Editing an antibody Fv against a Tudor domain-containing protein

The target is a Tudor domain-containing protein from Bacillales.

Target sequence: MRTVFLHLHDSGQANWNNVYFDFERIPVVGEYVGIKSDGDWYKVEMVVHTPFSKGMCAEVYAVKVDSQKEVKKKLDTAKSGVSFQ

Starting Fv, with each chain numbered sequentially: VH: DVQLQESGPSLVKPSQTLSLTCSVTGDSVTNDHWSWIRKFPGNRLEYMGYVSYIGFAKYNPSLKSRISITRDTSKNQYYLDLNSVTTEDTATYYCANLLEGYWGQGTLVTVSA VL: DIVLTQSPATLSVTPGNSVSLSCRASQSVYKNLHWYQQKSHESPRLLIKYASRRHSGIPSRFRGRGRGTRFRLSINSVETEDFGMYFCQQNYNELATFGGGTKLEIK

Computed backbone of the complex, before any changes:
Amino acid sequence: MRTVFLHLHDSGQANWNNVYFDFERIPVVGEYVGIKSDGDWYKVEMVVHTPFSKGMCAEVYAVKVDSQKEVKKKLDTAKSGVSFQ
Amino acid sequence: DVQLQESGPSLVKPSQTLSLTCSVTGDSVTNDHWSWIRKFPGNRLEYMGYVSYIGFAKYNPSLKSRISITRDTSKNQYYLDLNSVTTEDTATYYCANLLEGYWGQGTLVTVSA
Amino acid sequence: DIVLTQSPATLSVTPGNSVSLSCRASQSVYKNLHWYQQKSHESPRLLIKYASRRHSGIPSRFRGRGRGTRFRLSINSVETEDFGMYFCQQNYNELATFGGGTKLEIK
Repeated sequence: MRTVFLHLHDSGQANWNNVYFDFERIPVVGEYVGIKSDGDWYKVEMVVHTPFSKGMCAEVYAVKVDSQKEVKKKLDTAKSGVSFQ
Repeated sequence: DVQLQESGPSLVKPSQTLSLTCSVTGDSVTNDHWSWIRKFPGNRLEYMGYVSYIGFAKYNPSLKSRISITRDTSKNQYYLDLNSVTTEDTATYYCANLLEGYWGQGTLVTVSA
Repeated sequence: DIVLTQSPATLSVTPGNSVSLSCRASQSVYKNLHWYQQKSHESPRLLIKYASRRHSGIPSRFRGRGRGTRFRLSINSVETEDFGMYFCQQNYNELATFGGGTKLEIK
């Protein structure tokens, strides 16, 4: 398990919730993280690797998103995104 | 091995500033978050705050108007300044790295007239 | 603030018997709950990190379990050197908090 210092906020706001959380691997920019099963999703905006730290391995910054809208966008893009390019 | 050692005065008068130094060996203050914690008579522990590996500090809201945590990377030290102390600030003060569980030996600071 | 409530406040035990200490958090701290031992005139000694992971050099008679809001520290076959204070600490939030402690004393 890898300990990450996770910085979560709402879109367009500086209301950071800063928490340590364990992941199987460090999240990547553009991925989604959730910290509870019935909770909000956060889209990763920035990752800072901290190989010099013994207690954590990265800092991850993420913004709250609507999970249903994000899933719908992905599904609709696949259906409507047929391209001849 | 990482070692932390607190130093500073053991007696401070009310209304003065309590200033402590933590000397770190075996690791760099630029490698992690470094904390101050105090233990009151009666064994209650209070987290005071930390200075980050890039030099930003975060404080317990109960202390935010009185506390400053800073560092000197060239000396590999970090510091606690607590302003306007009262007898209620009498405690054993520890420097610590909580992510790894390293603590200094602690230093008793008494605030009295 | 994440409040940690420890029980019991005092626990009297005869060496050789087993005990269990409780720590309850006011909100989920997931597995970011740690256990310390502190004897008189000593620094806190980390016993268990992340609810269940023994720190290096800690005897196997110390065992932690739990997640979320409810955590326990078990000490099987208490030895005379085990008497002292025990604290839980959460490090989920960037600003840690500590429980009020359980004093383990000889019966």

All structures here are modeled, so read every effect on binding as a prediction rather than a measurement.

What's the verdict on VH p.Tyr53Phe?

Result: Very unfavourable, with much weaker predicted binding. In CDR-H2, Tyr53 rests against target Thr50, Phe52, Met56 and Glu59, and hydrogen-bonds to Glu59. Phenylalanine keeps the ring but lacks the hydroxyl, and the mutant cannot be placed reliably on the target. Losing the polar link is a plausible cause, though its new contacts are unknown. The starting Fv remains the working design.

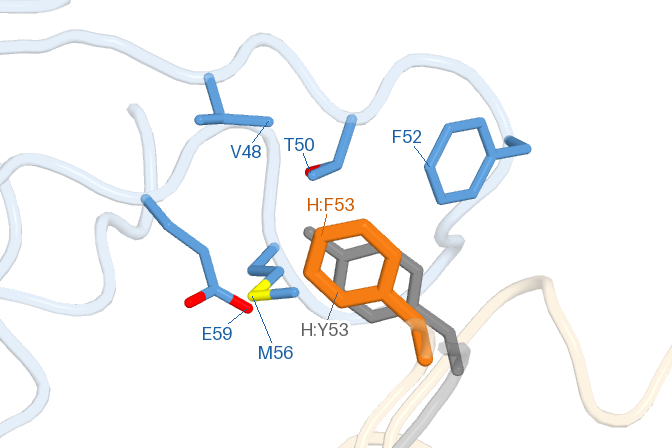
VH p.Tyr53Phe near target Thr50, Phe52, Met56 and Glu59, with the old side chain gray, the new one orange and target residues blue. These views use one predicted model apiece and draw its polar contacts as dashes; a bond that most other predictions lack is treated as absent in the text.

Does the VL p.Ala96Pro mutant bind less well than the working design?

Result: Yes, far less well in the prediction. Neither residue at this CDR-L3 position makes lasting contact with the target, so proline may act by reshaping the loop. VL Tyr92 leaves target Val19, and hydrogen bonds from VL Tyr30 to target Ile35 and VH His33 to target Tyr20 disappear. New CDR-H1 contacts with target Lys54 and Glu59 apparently cannot compensate. Ala96 stays.

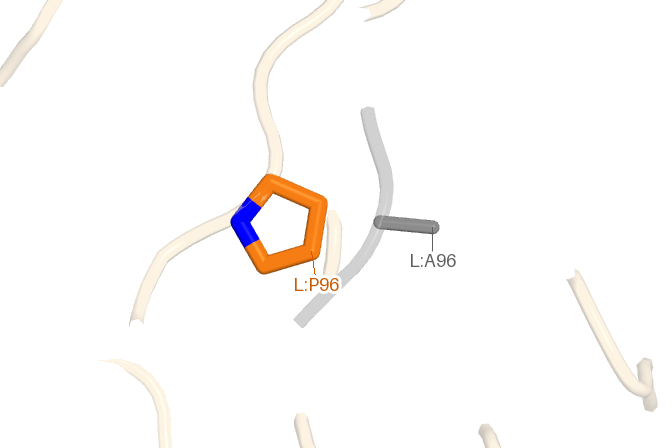
VL p.Ala96Pro, with no target residue close enough to draw.

Could VH p.Asp32Glu weaken the interaction with the target?

Result: Unlikely; it is predicted to strengthen it. Asp32, in CDR-H1, hydrogen-bonds to target Ser53. Glutamate keeps that bond, also nestles against Ser53 and adds a hydrogen bond to the backbone of target Lys54. Its extra methylene probably lets the same acidic group reach further along this target loop. Glu32 enters the working design.

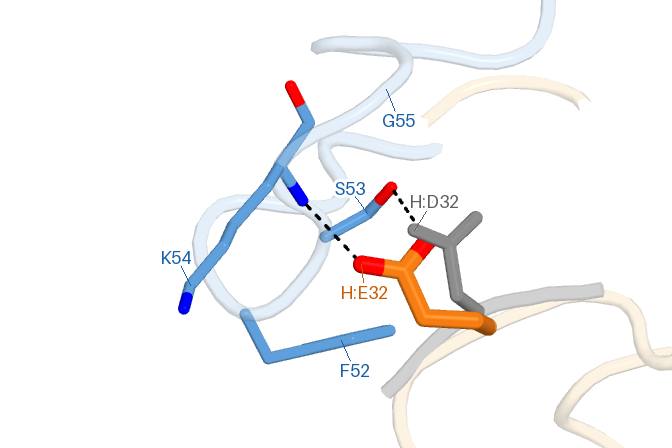
VH p.Asp32Glu beside target Phe52, Ser53, Lys54 and Gly55.

Should VL p.Tyr50Arg go into the affinity-maturation round?

Result: Yes; it is expected to boost binding. In the working design, this CDR-L2 tyrosine only grazes target Thr3, Asp22 and Gly55. Arginine forms a salt bridge with Asp22, and VL Asn91 settles against target Tyr20. Replacing a loosely engaged ring with a long, positive side chain beside an acid likely explains the gain. Arg50 is carried forward alongside VH Glu32.

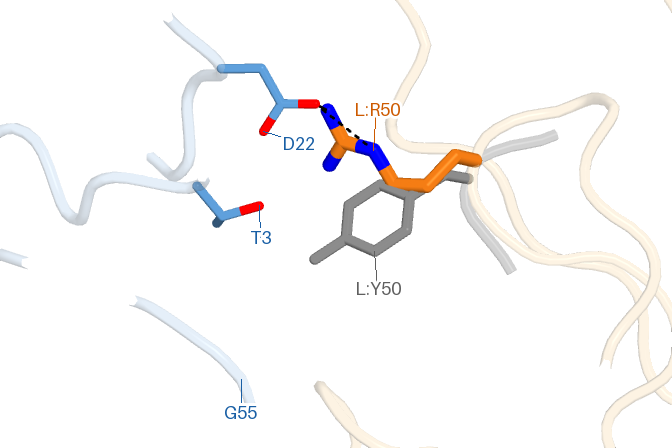
VL p.Tyr50Arg near target Thr3, Asp22 and Gly55.

How would VH p.Glu32Gly change the binder's engagement with the target?

Result: It greatly weakens predicted engagement. Glycine gives up the hydrogen bonds to target Ser53 and Lys54, leaving a faint touch on target Phe52. VH Glu100 also stops resting on target Gly55. With no side chain here, the binder seems to lose an anchor, and CDR-H1 may also become more flexible. Glu32 is retained.

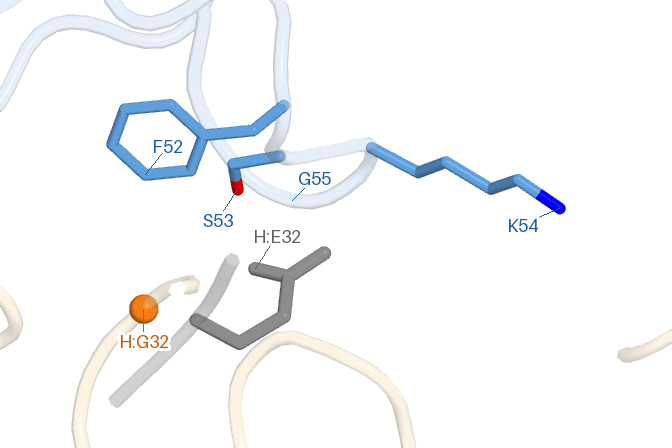
VH p.Glu32Gly beside the target loop from Phe52 to Gly55.

What's the verdict on VL p.Tyr92Asn?

Result: Strongly unfavourable, as modeled binding falls a long way. Tyr92, in CDR-L3, lies against target Val19 and Phe21 while its backbone hydrogen-bonds to that of target Tyr20. Asparagine keeps only the Val19 contact. The pose shifts: VL Asn32 and Asn93 gain contacts, but VH His33 loses its hold on target Phe5 and Tyr20, and VL Tyr30 its bond to target Ile35. The ring probably helps seat the loop against this target strand, and Tyr92 stays.

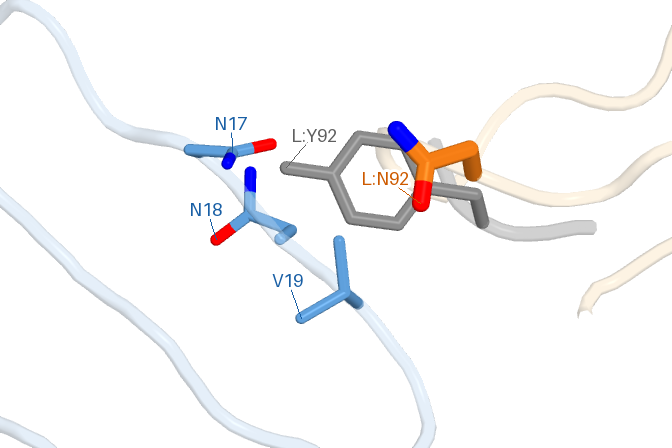
VL p.Tyr92Asn near target Asn17, Asn18 and Val19, with the old binder laid onto the new pose.

Does the VH p.Tyr53Ala mutant bind less well than the working design?

Result: Yes, it is predicted to bind less well. Alanine just brushes target Phe52, giving up the packing on target Thr50 and Met56 and the hydrogen bond to target Glu59. Both bulk and a donor appear useful here. The contacts do not explain why phenylalanine cost more, although that edit was made in an earlier design. Tyr53 is kept.

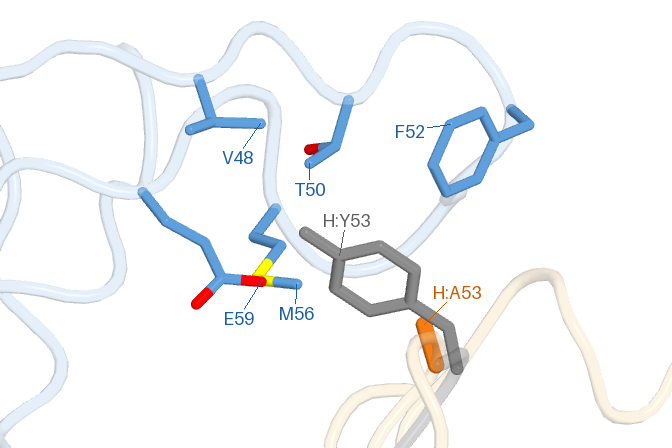
VH p.Tyr53Ala facing target Thr50, Phe52, Met56 and Glu59.

Could VH p.Asn31Pro weaken the interaction with the target?

Result: Yes, the model suggests it does. Asn31, in CDR-H1, leans on target Phe52, whereas proline makes no consistent contact. Packing is also lost between VH Tyr53 and target Thr50, VH Glu100 and target Gly55, and VL Tyr30 and target Ile35. Proline's constrained backbone may disturb how the whole Fv sits. The edit is dropped.

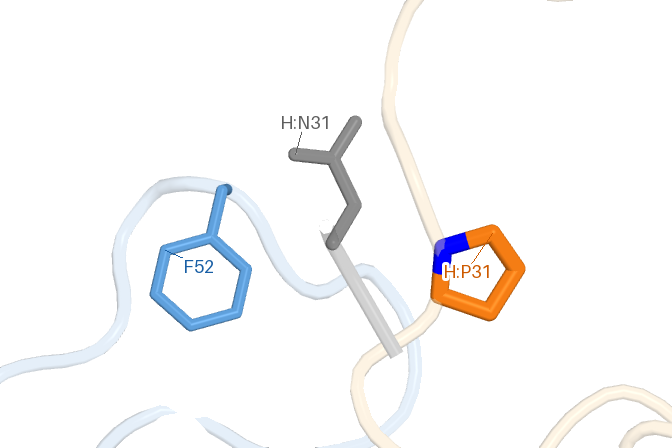
VH p.Asn31Pro next to target Phe52.

Should VL p.Tyr30Leu go into the affinity-maturation round?

Result: No; it is expected to undermine binding severely. Tyr30, in CDR-L1, lies against target Phe21 and Ile35 and hydrogen-bonds to the Ile35 backbone. Leucine holds only Phe21, and VL Asn91 slips off target Tyr20. Hydrophobicity alone seems insufficient, since tyrosine offers both greater reach and a hydroxyl. The working design keeps Tyr30.

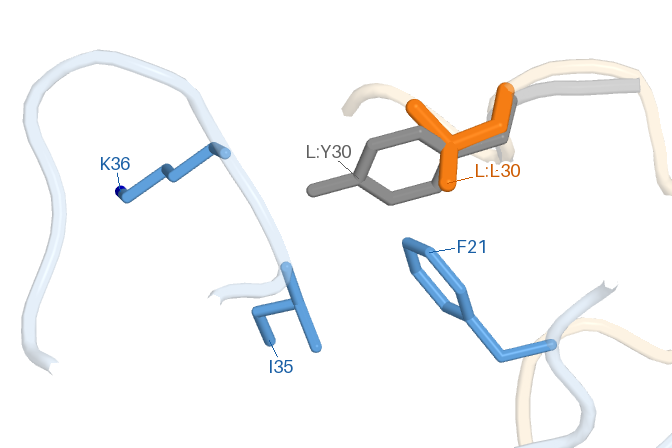
VL p.Tyr30Leu near target Phe21, Ile35 and Lys36.

How would VH p.Tyr53Trp change the binder's engagement with the target?

Result: It leaves predicted engagement about the same. Tryptophan preserves the packing on target Thr50 and Phe52, trades target Met56 for Val48 and still hydrogen-bonds to target Glu59. VH His33 loses its bond to target Tyr20 and VH Glu100 its packing on target Gly55, without evident net cost. Taken with phenylalanine and alanine, this suggests the site suits an aromatic ring bearing a hydrogen-bond donor. With nothing gained, Tyr53 stays.

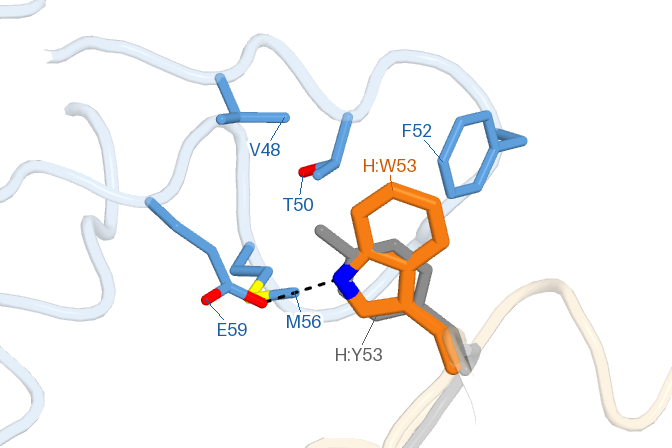
VH p.Tyr53Trp among target Val48, Thr50, Phe52, Met56 and Glu59.

What's the verdict on VL p.Tyr92Glu?

Result: Highly unfavourable, with far weaker computed binding. No dependable pose emerges, so the new contacts cannot be described. Glutamate would put a charge where tyrosine covers the nonpolar target residues Val19 and Phe21. Since neutral asparagine also fares badly, the missing ring is the likeliest shared cause. Tyr92 remains.

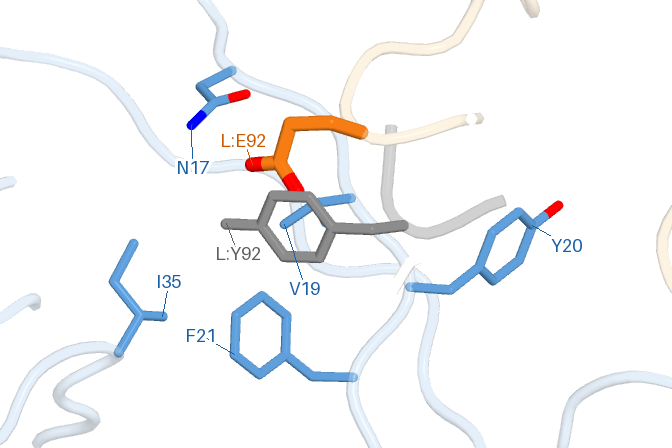
VL p.Tyr92Glu near target Val19, Tyr20, Phe21 and Ile35.

Does the VH p.Glu32Tyr mutant bind less well than the working design?

Result: Yes, its modeled binding is weaker, though the drop is smaller than with glycine. Tyrosine scarcely reaches target Ser53 and reproduces neither of glutamate's hydrogen bonds, while VH Glu100 again loses its packing on target Gly55. The position seems to reward a well-placed carboxylate more than size. Glu32 stays.

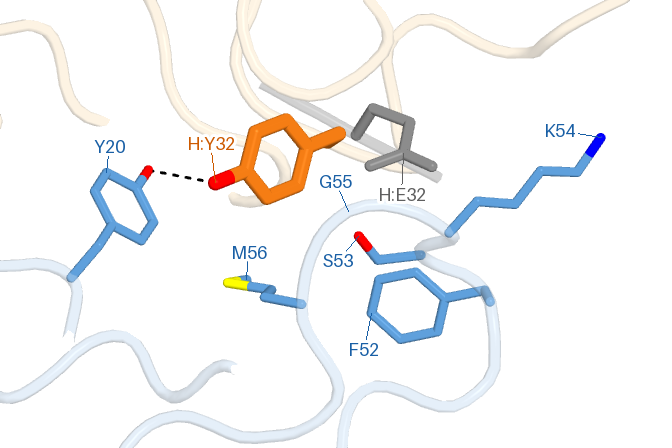
VH p.Glu32Tyr near target Tyr20, Phe52, Ser53 and Lys54.

Could VL p.Asn91Gly weaken the interaction with the target?

Result: Unlikely; the prediction is for stronger binding. Asn91, in CDR-L3, presses against target Tyr20, while glycine hardly touches it. The contacts therefore do not explain the improvement. Glycine may relieve crowding or let the backbone relax next to VL Tyr92, but that is conjecture. Gly91 joins VL Arg50 and VH Glu32 in the working design.

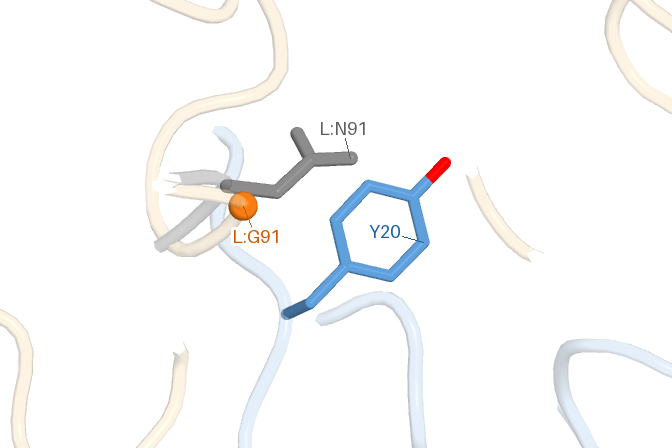
VL p.Asn91Gly beside target Tyr20.

Should VL p.His55Ala go into the affinity-maturation round?

Result: Optional; predicted binding is essentially unaffected. Neither histidine nor alanine at this CDR-L2 position holds a contact with the target, so trimming the side chain presumably removes nothing the interface relies on. The working design keeps His55.

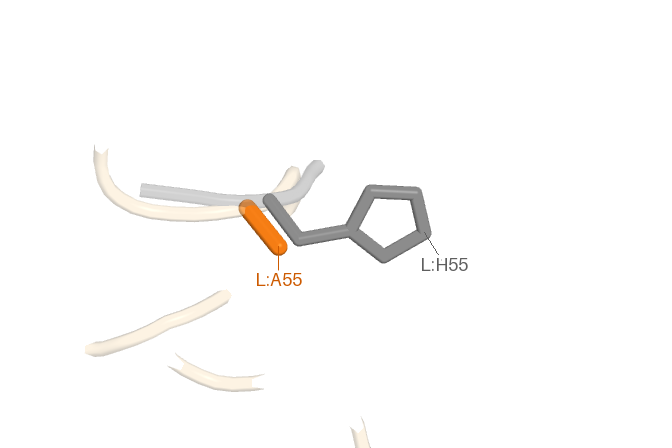
VL p.His55Ala, with no target residue within drawing range.

How would VH p.Tyr50Asn change the binder's engagement with the target?

Result: It weakens engagement in the model. This CDR-H2 tyrosine only skims target Phe5, and asparagine has no persistent contact. So small a loss does not readily account for the outcome; the ring may also support neighbouring binder loops. VH Tyr50 is retained.

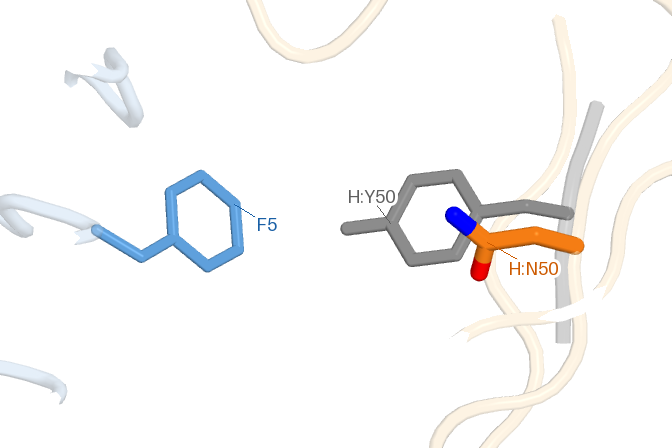
VH p.Tyr50Asn near target Phe5.

What's the verdict on VH p.His33Asn?

Result: Neutral, with little change in predicted binding. His33, in CDR-H1, hydrogen-bonds to target Tyr20 and sits against target Met56. Asparagine's amide maintains the hydrogen bond but gives up the Met56 contact, which suggests that this packing contributes little. His33 stays.

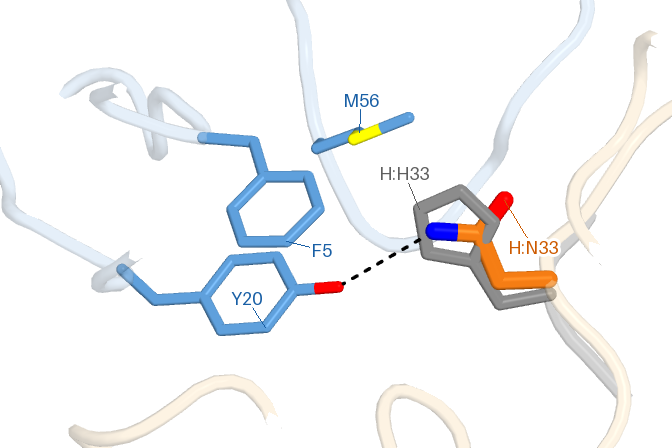
VH p.His33Asn near target Phe5, Tyr20 and Met56.

The best design overall carries VH p.Asp32Glu and VL p.Tyr50Arg/p.Asn91Gly. Its interface is modeled with confidence, and it is predicted to bind far better than the starting Fv.

Final Fv: VH: DVQLQESGPSLVKPSQTLSLTCSVTGDSVTNEHWSWIRKFPGNRLEYMGYVSYIGFAKYNPSLKSRISITRDTSKNQYYLDLNSVTTEDTATYYCANLLEGYWGQGTLVTVSA VL: DIVLTQSPATLSVTPGNSVSLSCRASQSVYKNLHWYQQKSHESPRLLIKRASRRHSGIPSRFRGRGRGTRFRLSINSVETEDFGMYFCQQGYNELATFGGGTKLEIK

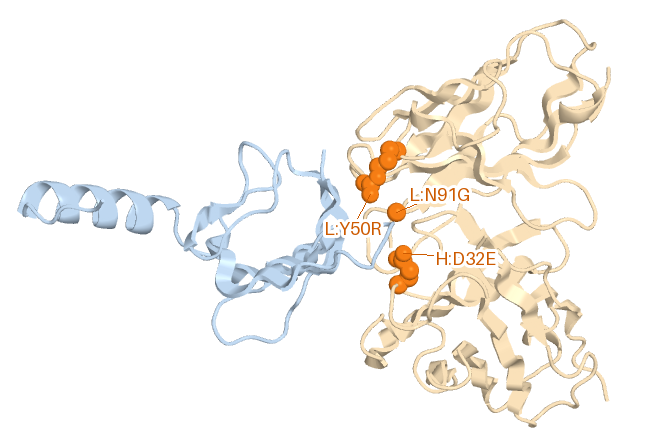
The final complex, with the target pale blue, the binder pale orange and side chains that differ from the start shown as orange spheres.

What does this target want from a binder? Around target residues 50 to 59, the predictions favor an aromatic hydrogen-bond donor at VH 53, tyrosine or tryptophan, covering Thr50 and Phe52 and reaching Glu59. They favor glutamate at VH 32, long enough to bond to both target Ser53 and the Lys54 backbone. VH Asn31 rests on target Phe52, and VH 33 accepts histidine or asparagine facing target Tyr20.

Along target residues 18 to 22, the predictions favor tyrosines at VL 30 and VL 92 against target Phe21, with VL Tyr30 also bonding to the target's Ile35 backbone. They prefer arginine at VL 50, which pairs with target Asp22 and, in the final model, hydrogen-bonds to target Thr3, and glycine at VL 91. VH Leu99 and Glu100 and VL Asn32 and Glu94 also contact the target, but their preferences are untested.

The predictions disfavor proline at VH 31 or VL 96, glycine or tyrosine at VH 32, and phenylalanine or alanine at VH 53. They also argue against swapping the tyrosines at VL 30, VL 92 and VH 50 for smaller, non-aromatic side chains, even where the ring makes little direct contact.